The binder covered a patch of β-strands and an adjoining loop on a secretion system C-terminal sorting domain-containing protein from Cytophagales. The strands offered a mixture of polar, basic and hydrophobic side chains, while the loop presented methionine and phenylalanine beside accessible backbone.

Target sequence: MNTYQDSVKHLLNIEVGIKTLENVKVTLYNMFGQAVLSTITNISNGKVTLKVATLSHGTYQAHIQTADRLVVKRVVKQ

Starting antibody Fv: VH: EVQLVESGGGLVQPKGSLKLSCAASGFTFSFYFMNWVRQAPGKGLEWVARILSKSYGSVTYYADSVKDRFTISRDDSQSMLYLQMNNLKTEDTAMYYCVRIPPYYWGQGTSVTVSS VL: DIQMTQSPASLSASVGETVTITCRASGNAKNYVAWFQQKQGKSPQLLVYNANILDDGVPSRFSGSGSGTQYSLKINSLQPEDFGSYYCQHNGKYSLTFGGGTKLEIK

Here is the predicted structure of the unmutated complex.
């Protein structure tokens, strides 16, 4: 699985296969296709880290949009 | 490149049946919610039906105006969306669009005319 | 289902003007609101989703705003290619609902 969580800090880490990239748009969609989180962040050490304290437990679809590609990952908040 | 290509529209008599298809390419079809949305000539957009992605059990939902007459289905192995339309009425006359969510991508539409 | 009441139904404006189209939701739409542009003879295209997120490739003169029951699409510095119809849409848990549309005519 290409995701893991830090429950103490409410962080979700998503491995994206790109080592480093700035200003990447990340959107999480719930099971109804609703965008429940959208932010601009960086890819560092091949991953994106999101603060997810306000999200319900469950499955989400993460869209990581760069200038020239879209990476889609299924993620689970425990 | 994302593409949605609708087909199967045409002229049909009231109480007749028609099956629409939407061929999808350029994305992993099974990850996405699919919808049919229609537009009567000179009118606005009206949602018809939704089918959830495979991971959510491909559950279906319908607008009241088409419930029990229309059936949405998907074939994830062939990346196809379908709309079986039975007991057609003149008010079903519209352009029918295949719509991917999220976020939103619309096909070009296929025209259905229900007329004597 | 949350119903979307869109206004105005039609609008005429000159190139270079700023216009605003509004949608009122029958209940709290929780910012699950999108805006679409439809040019005559074409399928709709996404402009804004989640109330205020501009889709890739959409000119920055478009913007969305709002929360709760009130949502707006603003077009700054209107261009000739902006002529067409505009729709707001709520993405509910089980269904989609659309506003009635706004026909924008360029003088």
């Amino acid at each position: 699985m290409n995701t893991y969580q830090d429950s103490v800090k409410h962080l979700l880490n998503i491995e994206v296969g790109i080592k480093t990239l700035e200003n990447v748009k990340v959107t999480l969609y719930n099971m109804f296709g609703q965008a429940v989180l959208s932010t601009i962040t960086n890819i560092s050490n091949g991953k994106v880290t999101l603060k997810v304290a306000t999200l319900s437990h469950g499955t989400y679809q993460a869209h990581i949009q760069t200038a020239d590609r879209l990476v889609v990952k299924r993620v689970v908040k425990q | 490149e994302v593409q949605l290509v609708e087909s199967g529209g045409g002229l049909v008599q009231p109480k007749g049946s028609l099956k629409l298809s939407c061929a999808a390419s350029g994305f992993t079809f099974s990850f996405y919610f699919m919808n049919w949305v229609r537009q009567a000539p000179g009118k606005g957009l009206e949602w018809v039906a939704r089918i959830l992605s495979k991971s959510y059990g491909s559950v279906t939902y319908y607008a009241d105006s088409v419930k029990d007459r229309f059936t949405i289905s998907r074939d994830d192995s062939q990346s196809m969306l379908y709309l079986q339309m039975n007991n057609l009425k003149t008010e079903d006359t519209a352009m029918y669009y295949c719509v991917r969510i999220p976020p939103y991508y619309w096909g070009q539409g296929t025209s259905v005319t229900v007329s004597s | 289902d949350i119903q979307m009441t869109q206004s105005p139904a039609s609008l005429s404006a000159s190139v270079g003007e700023t216009v605003t189209i509004t949608c009122r939701a029958s209940g709290n739409a929780k910012n699950y609101v999108a805006w679409f542009q439809q040019k005559q003879g074409k399928s709709p295209q996404l402009l804004v989703y989640n109330a205020n997120i501009l889709d890739d490739g959409v000119p920055s003169r478009f913007s969305g705003s709002g929360s709760g029951t009130q949502y707006s699409l603003k077009i700054n510095s209107l261009q000739p290619e902006d002529f067409g119809s505009y729709y707001c849409q709520h993405n509910g848990k089980y269904s989609l609902t659309f506003g009635g549309g706004t026909k924008l005519e360029i003088k």

Numbering was sequential along each chain and followed no antibody scheme. The target loop ran through Met31, Phe32, Gly33, Gln34 and Ala35, and the strand residues included Lys25, Tyr29, Thr59, Gln61, Val72 and Arg74. All structures and outcomes were computed rather than measured, each effect being judged by comparing how the modelled interfaces scored. Every variant was made from the best design so far, called the template.

## Variant 1: heavy-chain position 31

Editing heavy-chain phenylalanine 31 to glycine was predicted to diminish binding greatly. Phe31 had hydrogen-bonded through its backbone to target Gln61, whereas the variant could not be placed reliably. Glycine can make the same bond, so that contact did not explain the loss, although added loop flexibility may have mattered in this template. The edit was dropped.

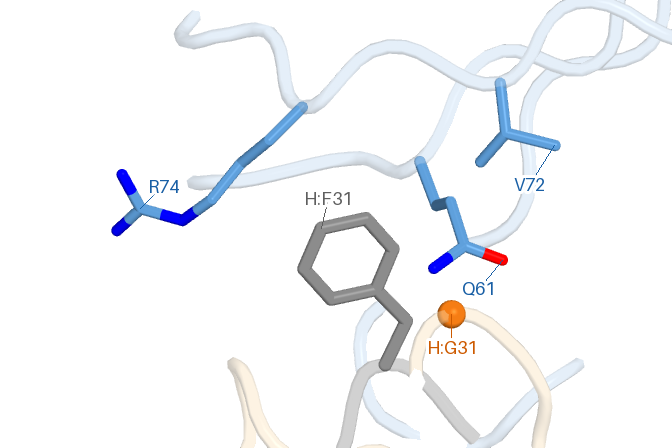
Heavy-chain phenylalanine 31 to glycine, with the old side chain in gray, the new residue in orange and target Gln61, Val72 and Arg74 in blue. Dashes in these pictures mark polar contacts in a single prediction; only those that persist from model to model count as bonds in the text.

## Variant 2: heavy-chain position 56

Heavy-chain tyrosine 56 to phenylalanine was predicted to be tolerated, without improving on the template. Tyr56 had rested against target Met31 and hydrogen-bonded to the Thr59 backbone. Lacking the hydroxyl, phenylalanine lost that bond but lay against target Asn30, Met31, Thr59, Tyr60 and Gln61. Elsewhere, contacts appeared with target Lys25, His63 and Val72, while light-chain Asn91 lost its bond to the backbone of target Phe32. Gains and losses apparently balanced, and the edit was not kept.

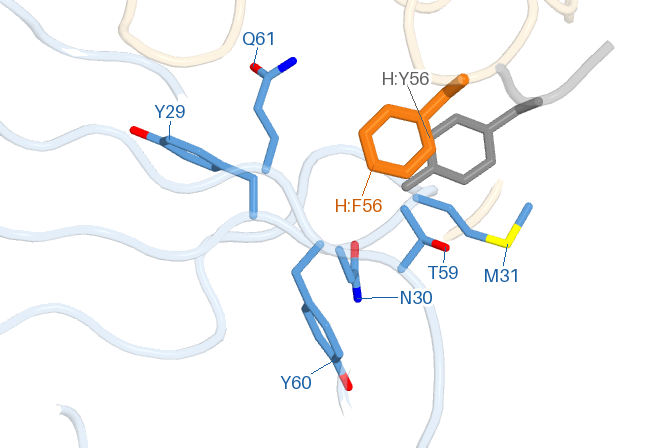
Heavy-chain tyrosine 56 to phenylalanine, beside target Asn30, Met31, Thr59, Tyr60 and Gln61.

## Variant 3: light-chain position 54

With light-chain leucine 54 to isoleucine, predicted affinity was essentially unchanged. Both residues bonded to target Lys25 through their own backbone, an interaction that need not depend on side-chain branching. New contacts, from heavy-chain Tyr32 to target Gln61 and from light-chain Tyr49 to target Tyr29, brought no evident benefit, and the template stood.

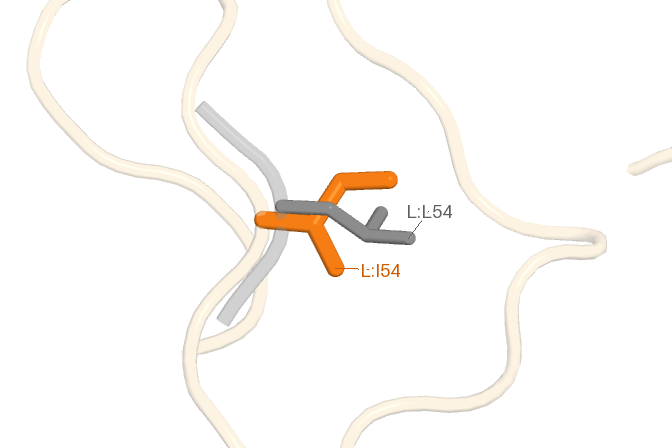
Light-chain leucine 54 to isoleucine, with no target residue near enough to be drawn.

## Variant 4: light-chain position 91

Light-chain asparagine 91 to aspartate scored far below the template. Asn91 had hydrogen-bonded to the backbone of target Phe32 and Gly33, and through its own backbone to Gln34. The variant had no dependable binding geometry. Aspartate preserves the shape of asparagine but exchanges its hydrogen-bond donor for a negative charge, which probably suited the loop's backbone poorly.

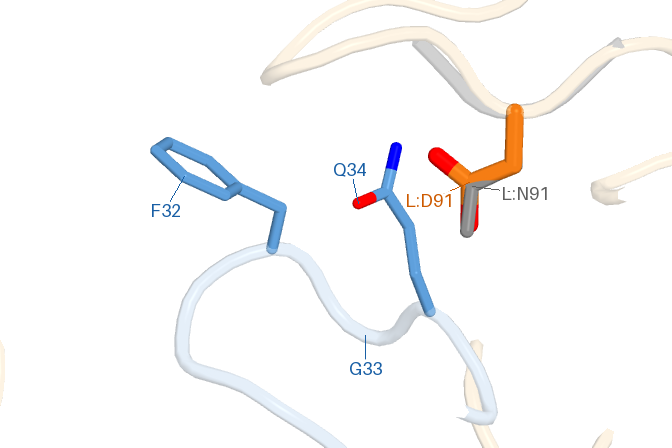
Light-chain asparagine 91 to aspartate, overlaid on the template's pose with target Phe32, Gly33 and Gln34.

## Variant 5: light-chain position 32

Changing light-chain tyrosine 32 to asparagine was predicted to be severely damaging. The tyrosine had lain against target Gln34 and Val36, and without it the position of the antibody became uncertain. A short amide presumably could not replace the broad surface of the ring.

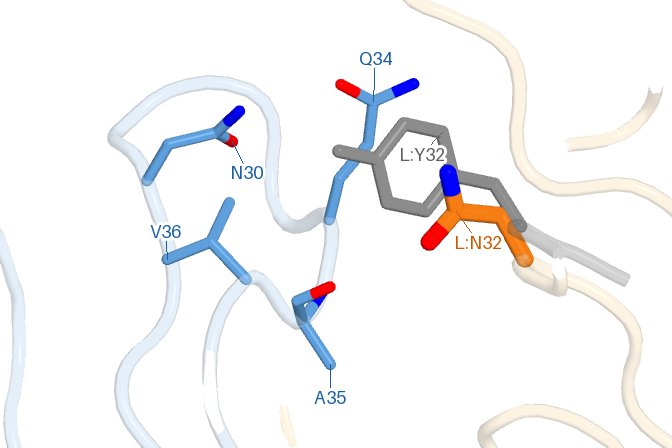
Light-chain tyrosine 32 to asparagine, near target Asn30, Gln34, Ala35 and Val36.

## Variant 6: heavy-chain positions 50 and 102

Heavy-chain arginine 50 to tryptophan, together with heavy-chain proline 102 to tyrosine, was far inferior by the score. Arg50 had only grazed target Phe32, while Pro102, in CDR-H3, had sat against target Tyr29. No trustworthy complex emerged. The large rings may have crowded the interface, but neither edit could be blamed individually.

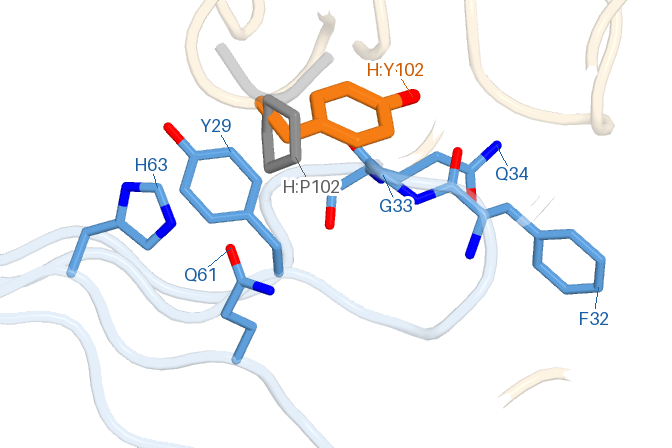
Heavy-chain proline 102 to tyrosine, overlaid on the template's pose with target Tyr29, Phe32, Gly33, Gln34, Gln61 and His63.

## Variant 7: light-chain position 93

Light-chain lysine 93 to aspartate lowered predicted affinity. Lys93 had leaned on target Phe32, as the long aliphatic stem of lysine allows. The variant's placement was too uncertain to show whether the shorter side chain or the reversed charge troubled this template.

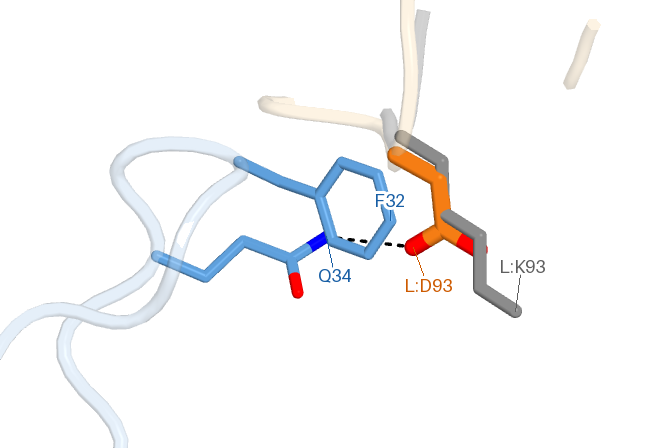
Light-chain lysine 93 to aspartate, beside target Phe32 and Gln34.

## Variant 8: light-chain position 50

The edit of light-chain asparagine 50 to aspartate was predicted to diminish binding sharply. Asn50 had contacted target Ala35, and the variant gave no credible arrangement for comparison. One plausible cost was drawing a charged group out of water beside a residue that could not compensate for it.

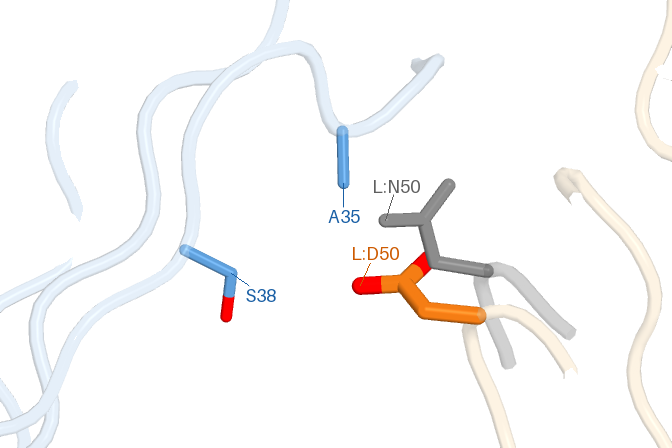
Light-chain asparagine 50 to aspartate, near target Ala35 and Ser38.

## Variant 9: heavy-chain 31 and light-chain 32

Combining heavy-chain phenylalanine 31 to proline with light-chain tyrosine 32 to asparagine gave a much lower predicted affinity. The original residues had engaged target Gln61, Gln34 and Val36, but their replacements' contacts could not be established. Because the light-chain edit had already been very damaging alone, the result said little about proline.

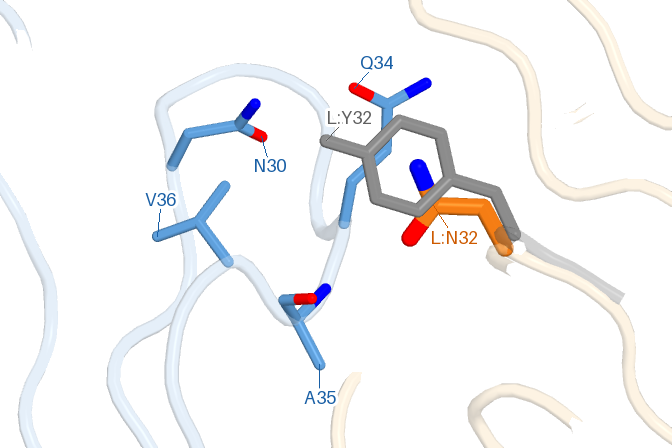
Light-chain tyrosine 32 to asparagine, overlaid on the template's pose with target Asn30, Gln34, Ala35 and Val36.

## Variant 10: heavy-chain 103 and light-chain 91

Heavy-chain proline 103 to valine, paired with light-chain asparagine 91 to threonine, scored below the template. Pro103 had only brushed target Tyr29 and His63, whereas Asn91 had bonded along the target loop. The variant's binding mode was unresolved. Threonine may have been too short to reproduce those bonds, although the edits were not separated. The starting design remained the template.

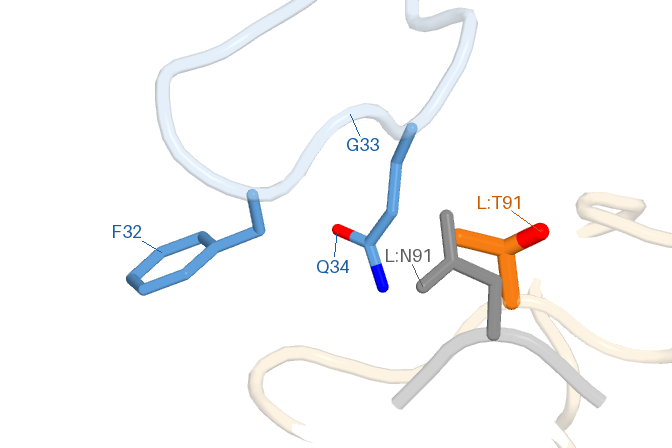
Light-chain asparagine 91 to threonine, beside target Phe32, Gly33 and Gln34.

## Variant 11: heavy-chain position 33

Heavy-chain phenylalanine 33 to leucine was predicted to boost binding greatly. This CDR-H1 phenylalanine had pressed against target Met31, Phe32 and Gly33, whereas leucine contacted only Phe32. Wider contact therefore could not explain the gain. The smaller side chain, still hydrophobic, may have let the target loop settle more comfortably. This variant became the template.

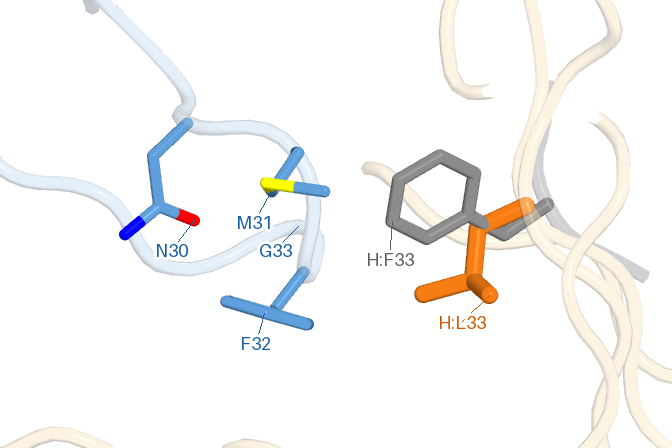
Heavy-chain phenylalanine 33 to leucine, with target Asn30, Met31, Phe32 and Gly33.

## Variant 12: heavy-chain 55 and light-chain 53

Heavy-chain serine 55 to valine and light-chain isoleucine 53 to tryptophan together scored level with the new template. Valine, like serine, merely skimmed target Arg74. Isoleucine had scarcely reached target Lys25 and Ser38, but tryptophan lay against both and against Thr39, while heavy-chain Tyr32 met target Gln61. Covering more of this polar margin apparently added little, and neither edit was retained.

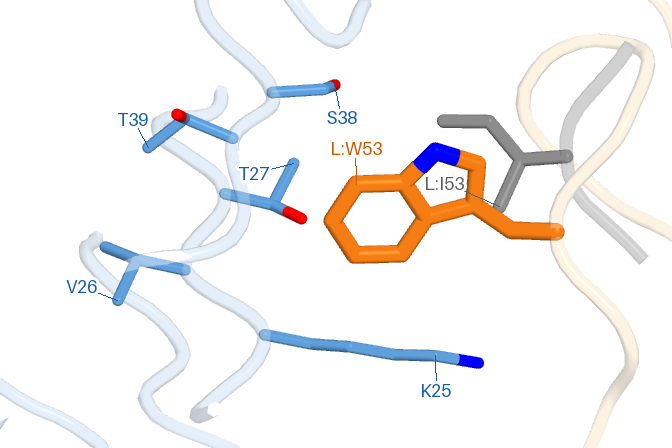
Light-chain isoleucine 53 to tryptophan, near target Lys25, Val26, Thr27, Ser38 and Thr39.

## Variant 13: heavy-chain position 31

Heavy-chain phenylalanine 31 to glycine, repeated on the template carrying heavy-chain Leu33, was predicted to be tolerated. Glycine preserved the backbone bond to target Gln61, which heavy-chain Tyr32 now also contacted. The contrast with variant 1 suggested that Leu33 had made the interface robust enough to spare the ring at position 31. With no gain, the edit was set aside.

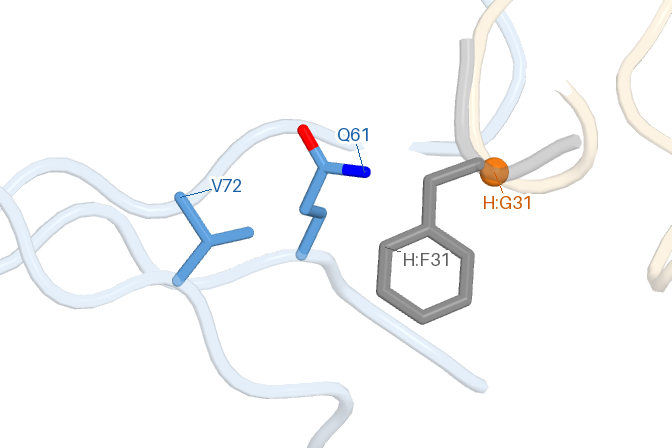
Heavy-chain phenylalanine 31 to glycine, beside target Gln61 and Val72.

## Variant 14: heavy-chain position 56

Heavy-chain tyrosine 56 to valine left predicted affinity about the same. Valine stayed against target Met31 but gave up both the packing and the backbone hydrogen bond at Thr59, and heavy-chain Tyr32 again reached target Gln61. As with phenylalanine here, the Thr59 bond appeared dispensable. The template was unchanged.

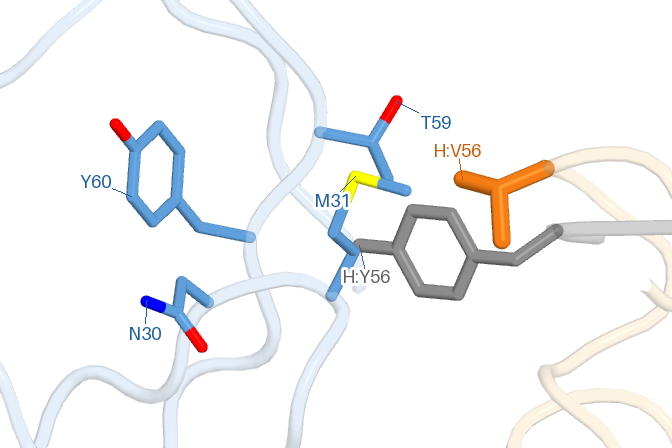
Heavy-chain tyrosine 56 to valine, with target Asn30, Met31, Thr59 and Tyr60.

## Variant 15: light-chain position 53

Light-chain isoleucine 53 to leucine was equivalent by the score and was not adopted. A glancing contact with target Ser38 persisted, while that with Lys25 disappeared. Alongside variant 12, this suggested a peripheral position with little preference among the hydrophobic residues tried.

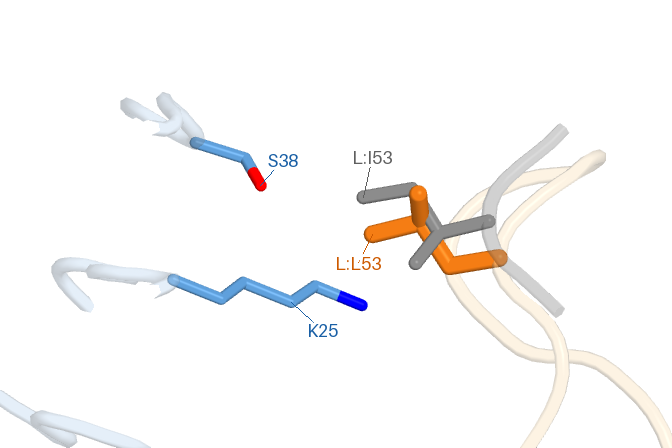
Light-chain isoleucine 53 to leucine, near target Lys25 and Ser38.

## Variant 16: light-chain position 93

Light-chain lysine 93 to aspartate, now made alongside heavy-chain Leu33, scored on a par with the template. Aspartate maintained the contact with target Phe32 and added a hydrogen bond to Gln34, whose amide can donate to a carboxylate. The penalty in variant 7 thus seemed to depend on the surrounding interface. Lysine was retained.

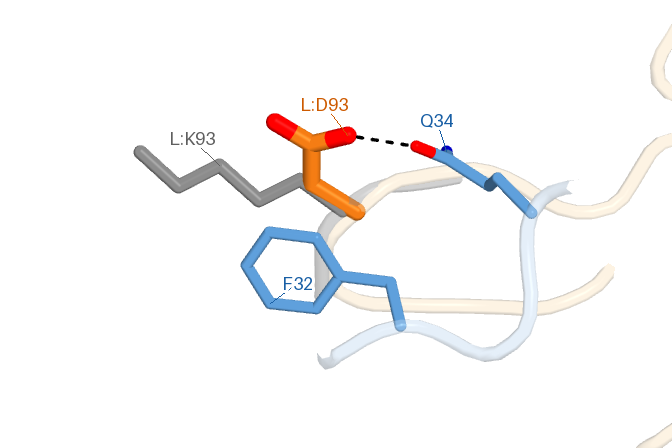
Light-chain lysine 93 to aspartate, with target Phe32 and Gln34.

## Variant 17: heavy-chain positions 56 and 104

Heavy-chain tyrosine 56 to asparagine, combined with heavy-chain tyrosine 104 to proline, was predicted to be advantageous. Asn56 held the contact with target Met31 and released Thr59, while neither residue at position 104 touched the target consistently. Heavy-chain Tyr32 gained contact with target Gln61, and light-chain Asn50 exchanged its contact with target Ala35 for a hydrogen bond to Tyr29. Proline may have acted indirectly by constraining CDR-H3, but the gain could not be assigned to either edit. Both were carried forward.

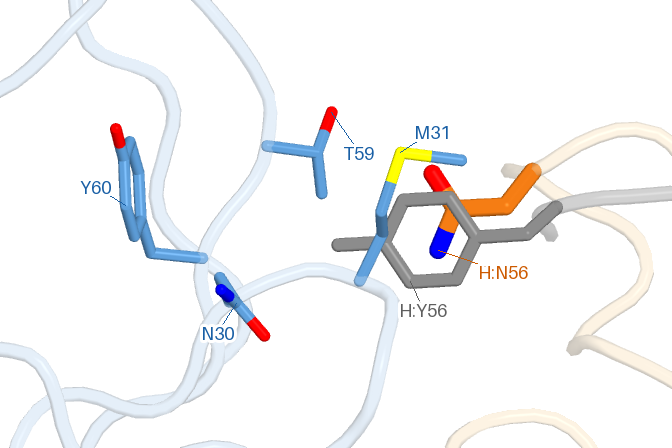
Heavy-chain tyrosine 56 to asparagine, beside target Asn30, Met31, Thr59 and Tyr60.

## The resulting design and the target's preferences

Variant 17 was the best design overall and scored far above the start, with a confidently modelled interface. It carried three heavy-chain edits: phenylalanine 33 to leucine, tyrosine 56 to asparagine and tyrosine 104 to proline.

Final sequence: VH: EVQLVESGGGLVQPKGSLKLSCAASGFTFSFYLMNWVRQAPGKGLEWVARILSKSNGSVTYYADSVKDRFTISRDDSQSMLYLQMNNLKTEDTAMYYCVRIPPPYWGQGTSVTVSS VL: DIQMTQSPASLSASVGETVTITCRASGNAKNYVAWFQQKQGKSPQLLVYNANILDDGVPSRFSGSGSGTQYSLKINSLQPEDFGSYYCQHNGKYSLTFGGGTKLEIK

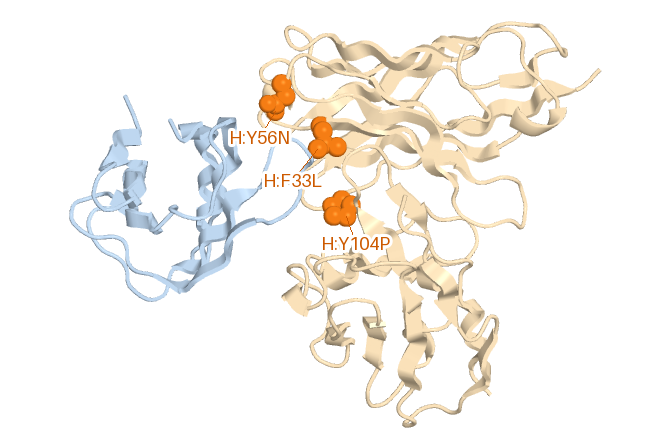
The final complex, with the target in pale blue, the binder in pale orange and side chains differing from the start as orange spheres.

The predictions favored a binder that surrounded target Phe32 with aliphatic surface, supplied by heavy-chain Leu33 and Leu52 and light-chain Lys93. The clearest gain came from leucine in place of phenylalanine at heavy-chain 33. They also favored a neutral amide at light-chain 91 to bond with the target loop's backbone, an aromatic ring at light-chain 32 against target Gln34, and asparagine at light-chain 50 near target Tyr29, which the compact heavy-chain Pro102 also contacted. Heavy-chain Asn56 and Pro104 were favored as a pair.

Heavy-chain 56 and light-chain 53 and 54 accepted the alternatives tried, whereas glycine at heavy-chain 31 and aspartate at light-chain 93 were tolerated only once heavy-chain Leu33 was present. On the evidence of the starting template, the predictions argued against aspartate at light-chain 50 or 91, a short amide at light-chain 32, and large aromatics introduced together at heavy-chain 50 and 102. Overall, they appeared to favor a good fit around the target loop over extra contact at the margins.